Designing an antibody Fv against a KOW domain protein from Mixia osmundae

How can a binder cover a nonpolar patch that is bordered by charges of both signs? That is the problem posed by this site on a KOW domain-containing protein from Mixia osmundae, where leucine and valine side chains lie beside a glutamate and a glycine-containing loop that carries arginine and lysine. The structures and binding effects described here are inferred by computation, not observed in experiments.

Target sequence: MGRVAASSSRTQRAAHFGAPSSERRERMAATLSKELRGQHSARSIPIRKDDEVLIVRGKNAGKEGKVIACYRKKYVIHIERIVREKVNGASVPIGIHPSNVVITKLKLDKDRTAILARKAAGKRAKAETMKVD

Starting Fv: VH: EVQLQESGPSLVKPSQTLSLTCSVTGDPSTIYIFSWIRKFPGNKLEYMGYIDDEGSTYYHPSLKSRISITRDTSKNQYYLQLNSVTTEDTATYYCASDEDGVWGAGTTVTVSS VL: DIVLTQSPATLSVTPGDSVSLSCRASQSIKRNLHWYQQKSHESPRLLIKYAFVEESGIPSRFSGSGSGTDFTLSINSVETEDFGMYFCQQSYSDSRTFGGGTKLEIK

Residues are numbered sequentially along each chain, not by an antibody convention. In the starting model, light-chain Arg31, Tyr50 and Phe52 cover the patch around target Leu54, Val56 and Val102. Heavy-chain Tyr32, Asp53 and Glu54 gather around target Lys59, with the acidic residues forming salt bridges to it. Each design is made from the current lead, initially this Fv, and compared with it.

1. What does heavy-chain Asp98Glu/light-chain Ile29Val do, given that neither original residue, in CDR-H3 and CDR-L1 respectively, keeps up a contact with the target? Predicted affinity stays about the same, and the starting Fv remains the current lead. The new residues also make no lasting contact. A longer acid and a shorter branched side chain probably matter little because they preserve the chemistry at positions that do not engage the target.

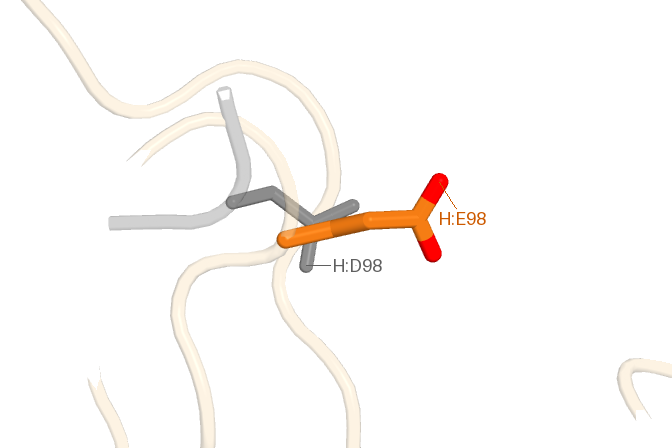
Heavy-chain Asp98Glu, with the old side chain in gray and the new one in orange; target residues, blue in these close-ups, are too distant to appear here. Throughout, dashed lines are the polar contacts of just the one model drawn; only those that persist from model to model count as bonds in the text.

2. How does light-chain Lys30Ala/Tyr50Pro fare, when Lys30 in CDR-L1 only grazes target Glu64 and Tyr50 in CDR-L2 rests against target Leu54, Val56, Ala61 and Gly62? The modelled interaction gets much weaker, and both replacements are dropped. The Fv can no longer be placed reliably on the target. Proline lacks the broad ring of tyrosine and constrains the backbone, making it the likelier cause, although the two effects are not separated.

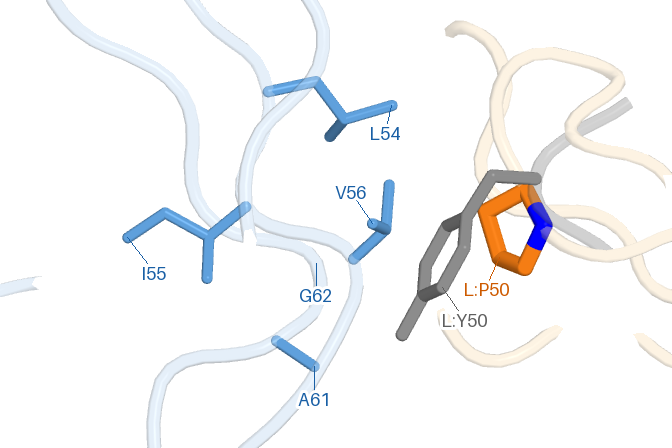
Light-chain Tyr50Pro, overlaid on the earlier design's pose, with target Leu54, Ile55, Val56, Ala61 and Gly62.

3. Light-chain Arg31 in CDR-L1 lies against target Leu54 and Thr104 and forms a salt bridge with target Glu64, while light-chain Val53 in CDR-L2 brushes target Val56 and Val102. What follows from light-chain Arg31Lys/Val53Asp? Predicted affinity decreases sharply, so the current lead stays. No dependable binding geometry emerges. Lysine keeps the charge but loses arginine's flat guanidinium group, and aspartate would bring a charge close to nonpolar valines. Either could be responsible.

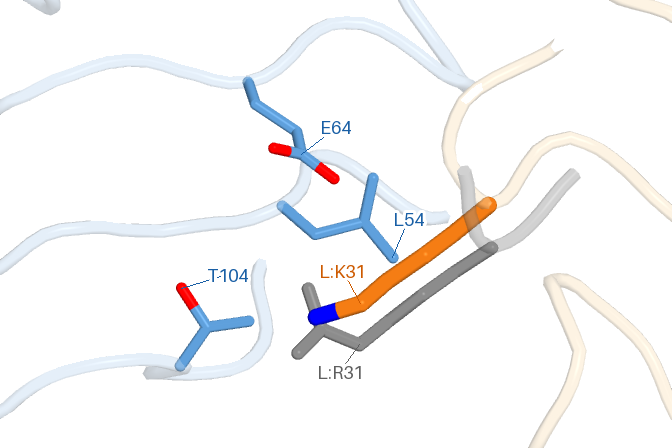
Light-chain Arg31Lys with target Leu54, Glu64 and Thr104.

4. What happens with heavy-chain Tyr32Asp/light-chain Val53Tyr, which replaces the CDR-H1 ring lying on target Gly58 and Lys59 and the valine that skims target Val56 and Val102? The pair is predicted to destabilize the complex greatly and is not kept. The bound arrangement is too uncertain for contacts to be assigned. An acid might seem to suit target Lys59, but it cannot supply a ring's packing surface. The bulky new light-chain tyrosine may also crowd its surroundings.

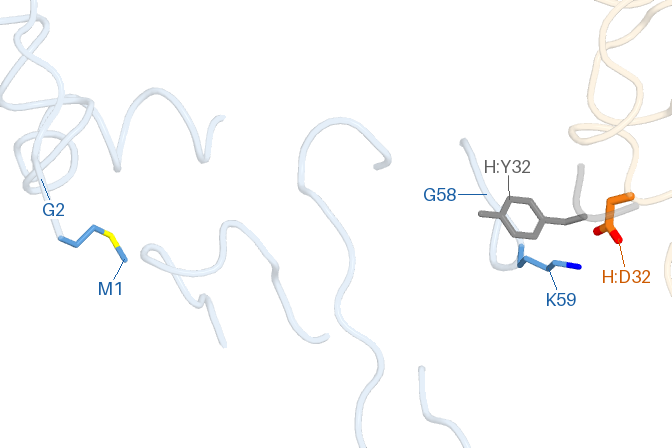
Heavy-chain Tyr32Asp with target Met1, Gly2, Gly58 and Lys59.

5. Heavy-chain Tyr58 in CDR-H2 has no persistent target contact, so what comes of Tyr58Phe? The modelled interaction is essentially unchanged, and the starting Fv is retained. Phenylalanine does not engage the target either, which suggests that the hydroxyl it lacks contributes little to the interface.

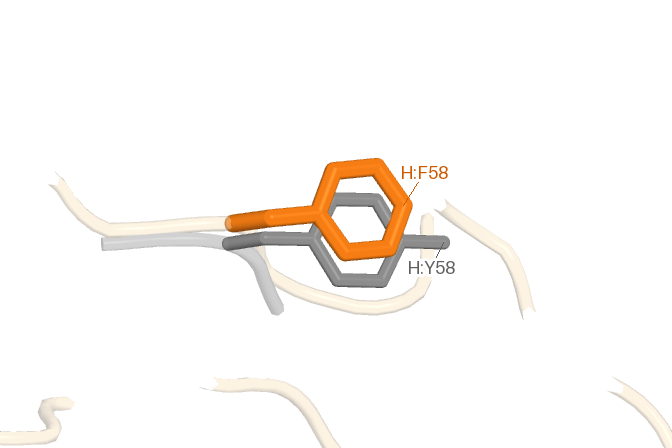
Heavy-chain Tyr58Phe, with no target residue near enough to be drawn.

6. What is the effect of light-chain Arg31Tyr, which replaces the residue that pairs with target Glu64 and leans on target Leu54 and Thr104? Predicted affinity increases greatly, and this design becomes the current lead. Tyrosine keeps the packing against target Leu54 and Thr104, while the salt bridge disappears. A rigid aromatic ring probably covers these strand residues better than a flexible, charged chain does. Exposed salt bridges often contribute little, because both partners must give up favorable interactions with water.

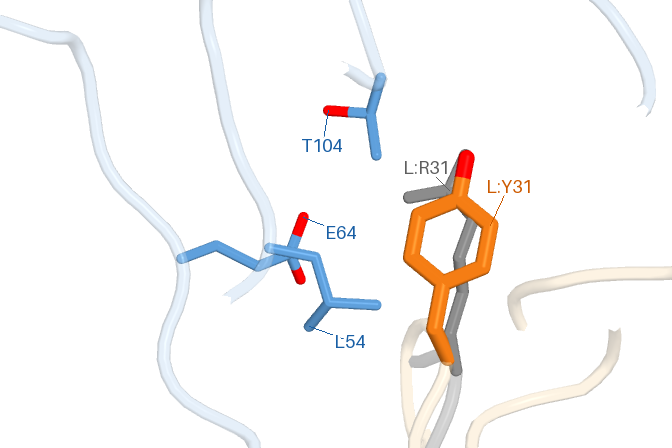
Light-chain Arg31Tyr with target Leu54, Glu64 and Thr104.

7. How does the complex respond to heavy-chain Phe34Leu, at a CDR-H1 position without a sustained target contact? Predicted affinity holds roughly level, and the replacement is not carried forward. Leucine likewise finds no regular partner on the target, and the Fv appears to tolerate a smaller hydrophobic residue here.

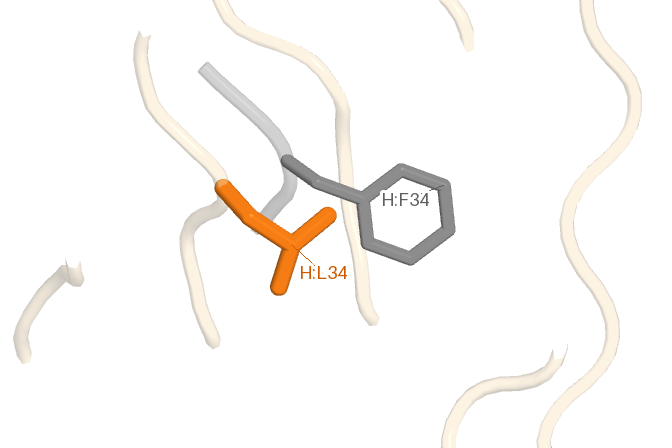
Heavy-chain Phe34Leu, with no target residue within drawing range.

8. In the current lead, heavy-chain Glu99 in CDR-H3 rests on target Arg57 and hydrogen-bonds to the backbone of target Gly58, while light-chain Lys30 lies against target Glu64. What does heavy-chain Glu99Asn/light-chain Lys30Arg bring? The pair is predicted to stabilize the complex, and both replacements join light-chain Tyr31 in the current lead. Heavy-chain Asn99 makes no lasting target contact, but light-chain Arg30 forms a salt bridge with target Glu64. Arginine's reach and forked tip may give that acid back the partner it lost in design 6. Neither replacement is tested alone, so the gain belongs to the pair.

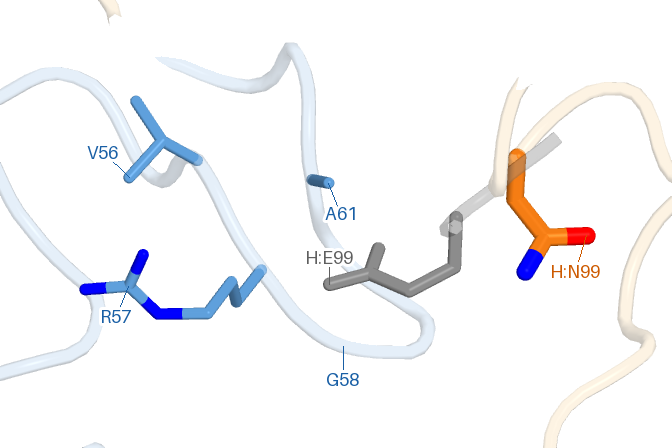
Heavy-chain Glu99Asn with target Val56, Arg57, Gly58 and Ala61.

9. What results when heavy-chain Phe34Leu/light-chain Ile29Val revisits two positions that have no steady hold on the target? The modelled interaction is about as strong as before, leaving the current lead in place. Neither new residue engages the target, although light-chain Asn32 gains a hydrogen bond to the backbone of target Gly62. The contacts do not explain why this bond brings no clear benefit.

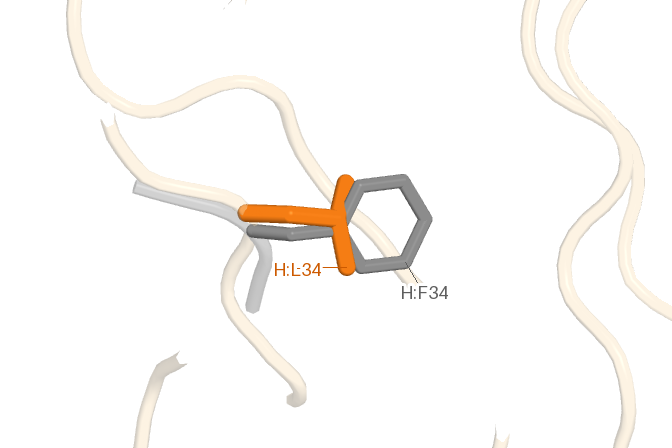
Heavy-chain Phe34Leu, with the target too far away to be shown.

10. Light-chain Tyr31 now lies against target Leu54, Glu64 and Thr104. How does Tyr31Lys compare? Predicted affinity decreases steeply, and tyrosine is kept. Lysine makes only glancing contact with target Glu35 and Leu54 and forms no salt bridge with target Glu64. Together with design 6, this suggests that a broad packing surface matters more here than positive charge, even with acids nearby.

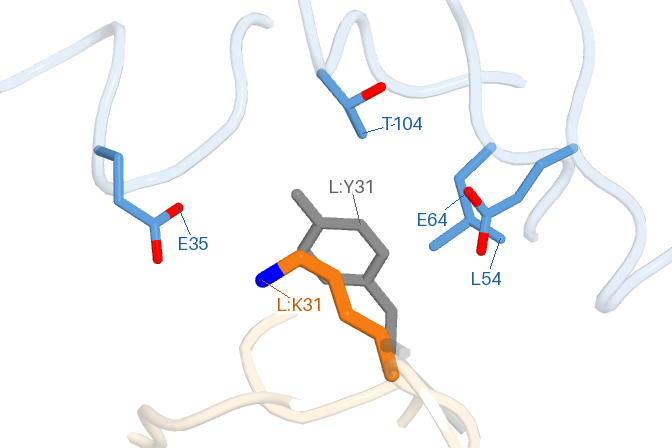
Light-chain Tyr31Lys with target Glu35, Leu54, Glu64 and Thr104.

11. What if light-chain Tyr31Pro replaces the same ring over target Leu54, Glu64 and Thr104? This is predicted to destabilize the complex severely, and the current lead stands. The model settles on no trustworthy placement of the Fv. Although nonpolar, proline is probably too short to cover the same surface, and it may also distort CDR-L1.

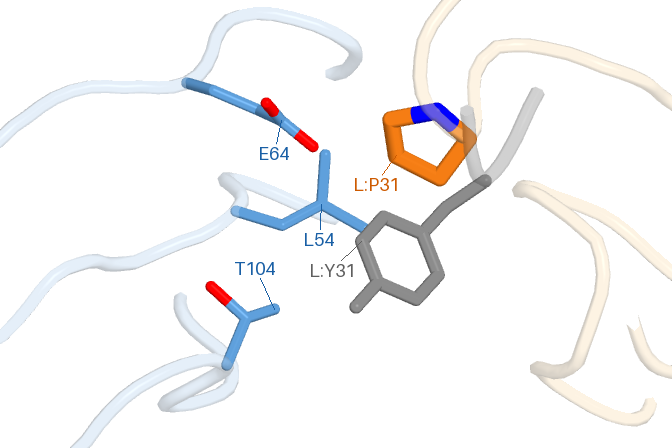
Light-chain Tyr31Pro with target Leu54, Glu64 and Thr104.

12. What does heavy-chain Tyr32Gly do by removing the side chain that rests on target Gly58 and Lys59? The modelled interaction gets weaker, and the replacement is set aside. Glycine keeps no contact with the target, and the Fv shifts. The salt bridge from heavy-chain Glu54 to target Lys59 is lost, as is a hydrogen bond from light-chain framework residue Lys49 to the backbone of target Val56. The ring therefore seems to help position both chains against the target loop.

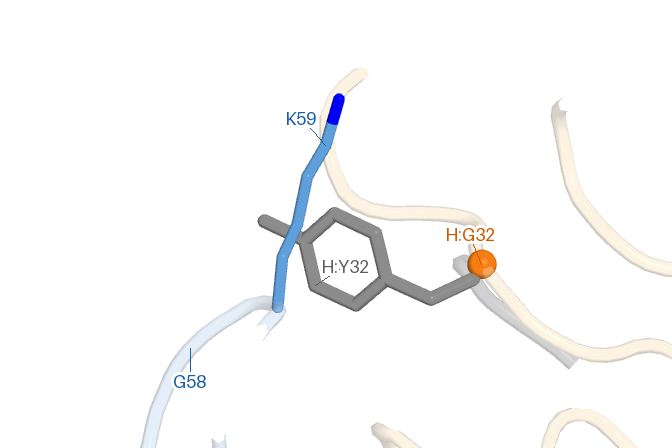
Heavy-chain Tyr32Gly with target Gly58 and Lys59.

13. How does heavy-chain Tyr32Leu fare, exchanging that ring on target Gly58 and Lys59 for a branched aliphatic group? Predicted affinity decreases, so tyrosine stays. Leucine still meets both target residues, but light-chain Lys49 again loses its hydrogen bond to target Val56. A flat ring may fit the exposed backbone at the target's glycine better than a branched group can, though tyrosine's hydroxyl could also play a part.

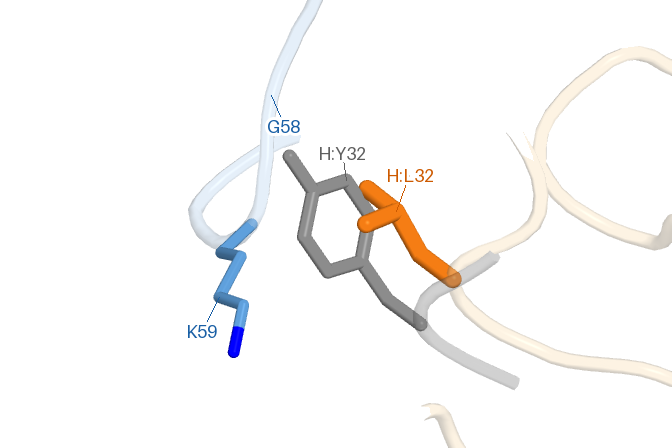
Heavy-chain Tyr32Leu with target Gly58 and Lys59.

14. What comes of heavy-chain Tyr32Phe/light-chain Tyr50Ile, where the first tyrosine covers target Gly58 and Lys59 and the second spans target Leu54, Val56, Ala61 and Gly62? The modelled interaction gets far weaker, and neither replacement is adopted. Heavy-chain Phe32 preserves the old contacts, whereas light-chain Ile50 keeps the others but misses target Gly62. Light-chain Phe52 also leaves target Ser33 and Lys34 for target Leu54. These changes point toward the lost light-chain ring, consistent with design 2, but a cost from the missing heavy-chain hydroxyl cannot be excluded.

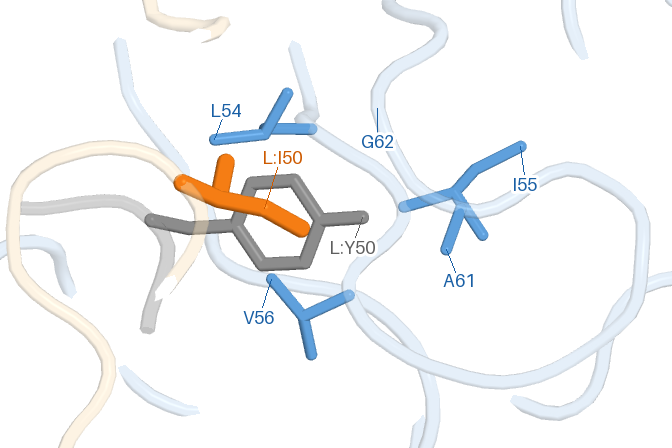
Light-chain Tyr50Ile with target Leu54, Ile55, Val56, Ala61 and Gly62.

The best overall is design 8, which carries heavy-chain Glu99Asn and light-chain Lys30Arg/Arg31Tyr. Its predicted affinity is far higher than that of the starting Fv, and its interface is modelled with confidence.

Final Fv: VH: EVQLQESGPSLVKPSQTLSLTCSVTGDPSTIYIFSWIRKFPGNKLEYMGYIDDEGSTYYHPSLKSRISITRDTSKNQYYLQLNSVTTEDTATYYCASDNDGVWGAGTTVTVSS VL: DIVLTQSPATLSVTPGDSVSLSCRASQSIRYNLHWYQQKSHESPRLLIKYAFVEESGIPSRFSGSGSGTDFTLSINSVETEDFGMYFCQQSYSDSRTFGGGTKLEIK

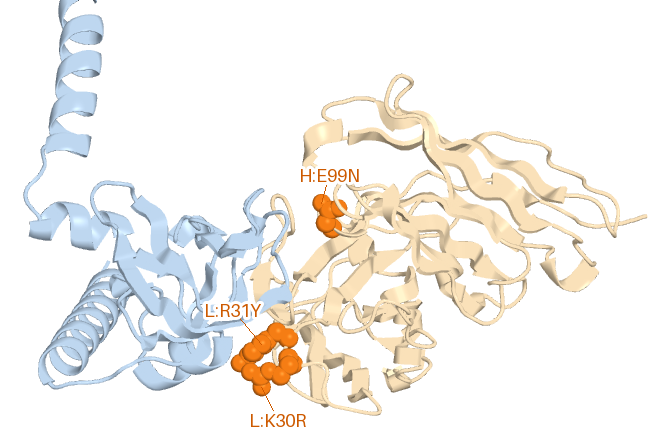
The whole final complex, with the target in pale blue, the binder in pale orange and the side chains that differ from the start as orange spheres.

For this target, the predictions favor aromatic rings over the strands and loop, with complementary charges at the edges. Tyrosine is the best residue tried at light-chain position 31, over target Leu54 and Thr104, and at heavy-chain position 32, against target Gly58 and Lys59. Light-chain Tyr50 also appears important, though it is only replaced alongside another residue. Light-chain Phe52 and Val53 extend the nonpolar cover, and light-chain Lys49 bonds to the target backbone despite the like charge of target Arg57 nearby.

At the edges, the favored design pairs heavy-chain Asp53 and Glu54 with target Lys59, and light-chain Arg30, introduced together with heavy-chain Asn99, with target Glu64. Conservative replacements outside the contact surface make little predicted difference. The predictions argue against trading the interface tyrosines for small, aliphatic or charged residues or for proline, even where an opposite charge on the target looks within reach.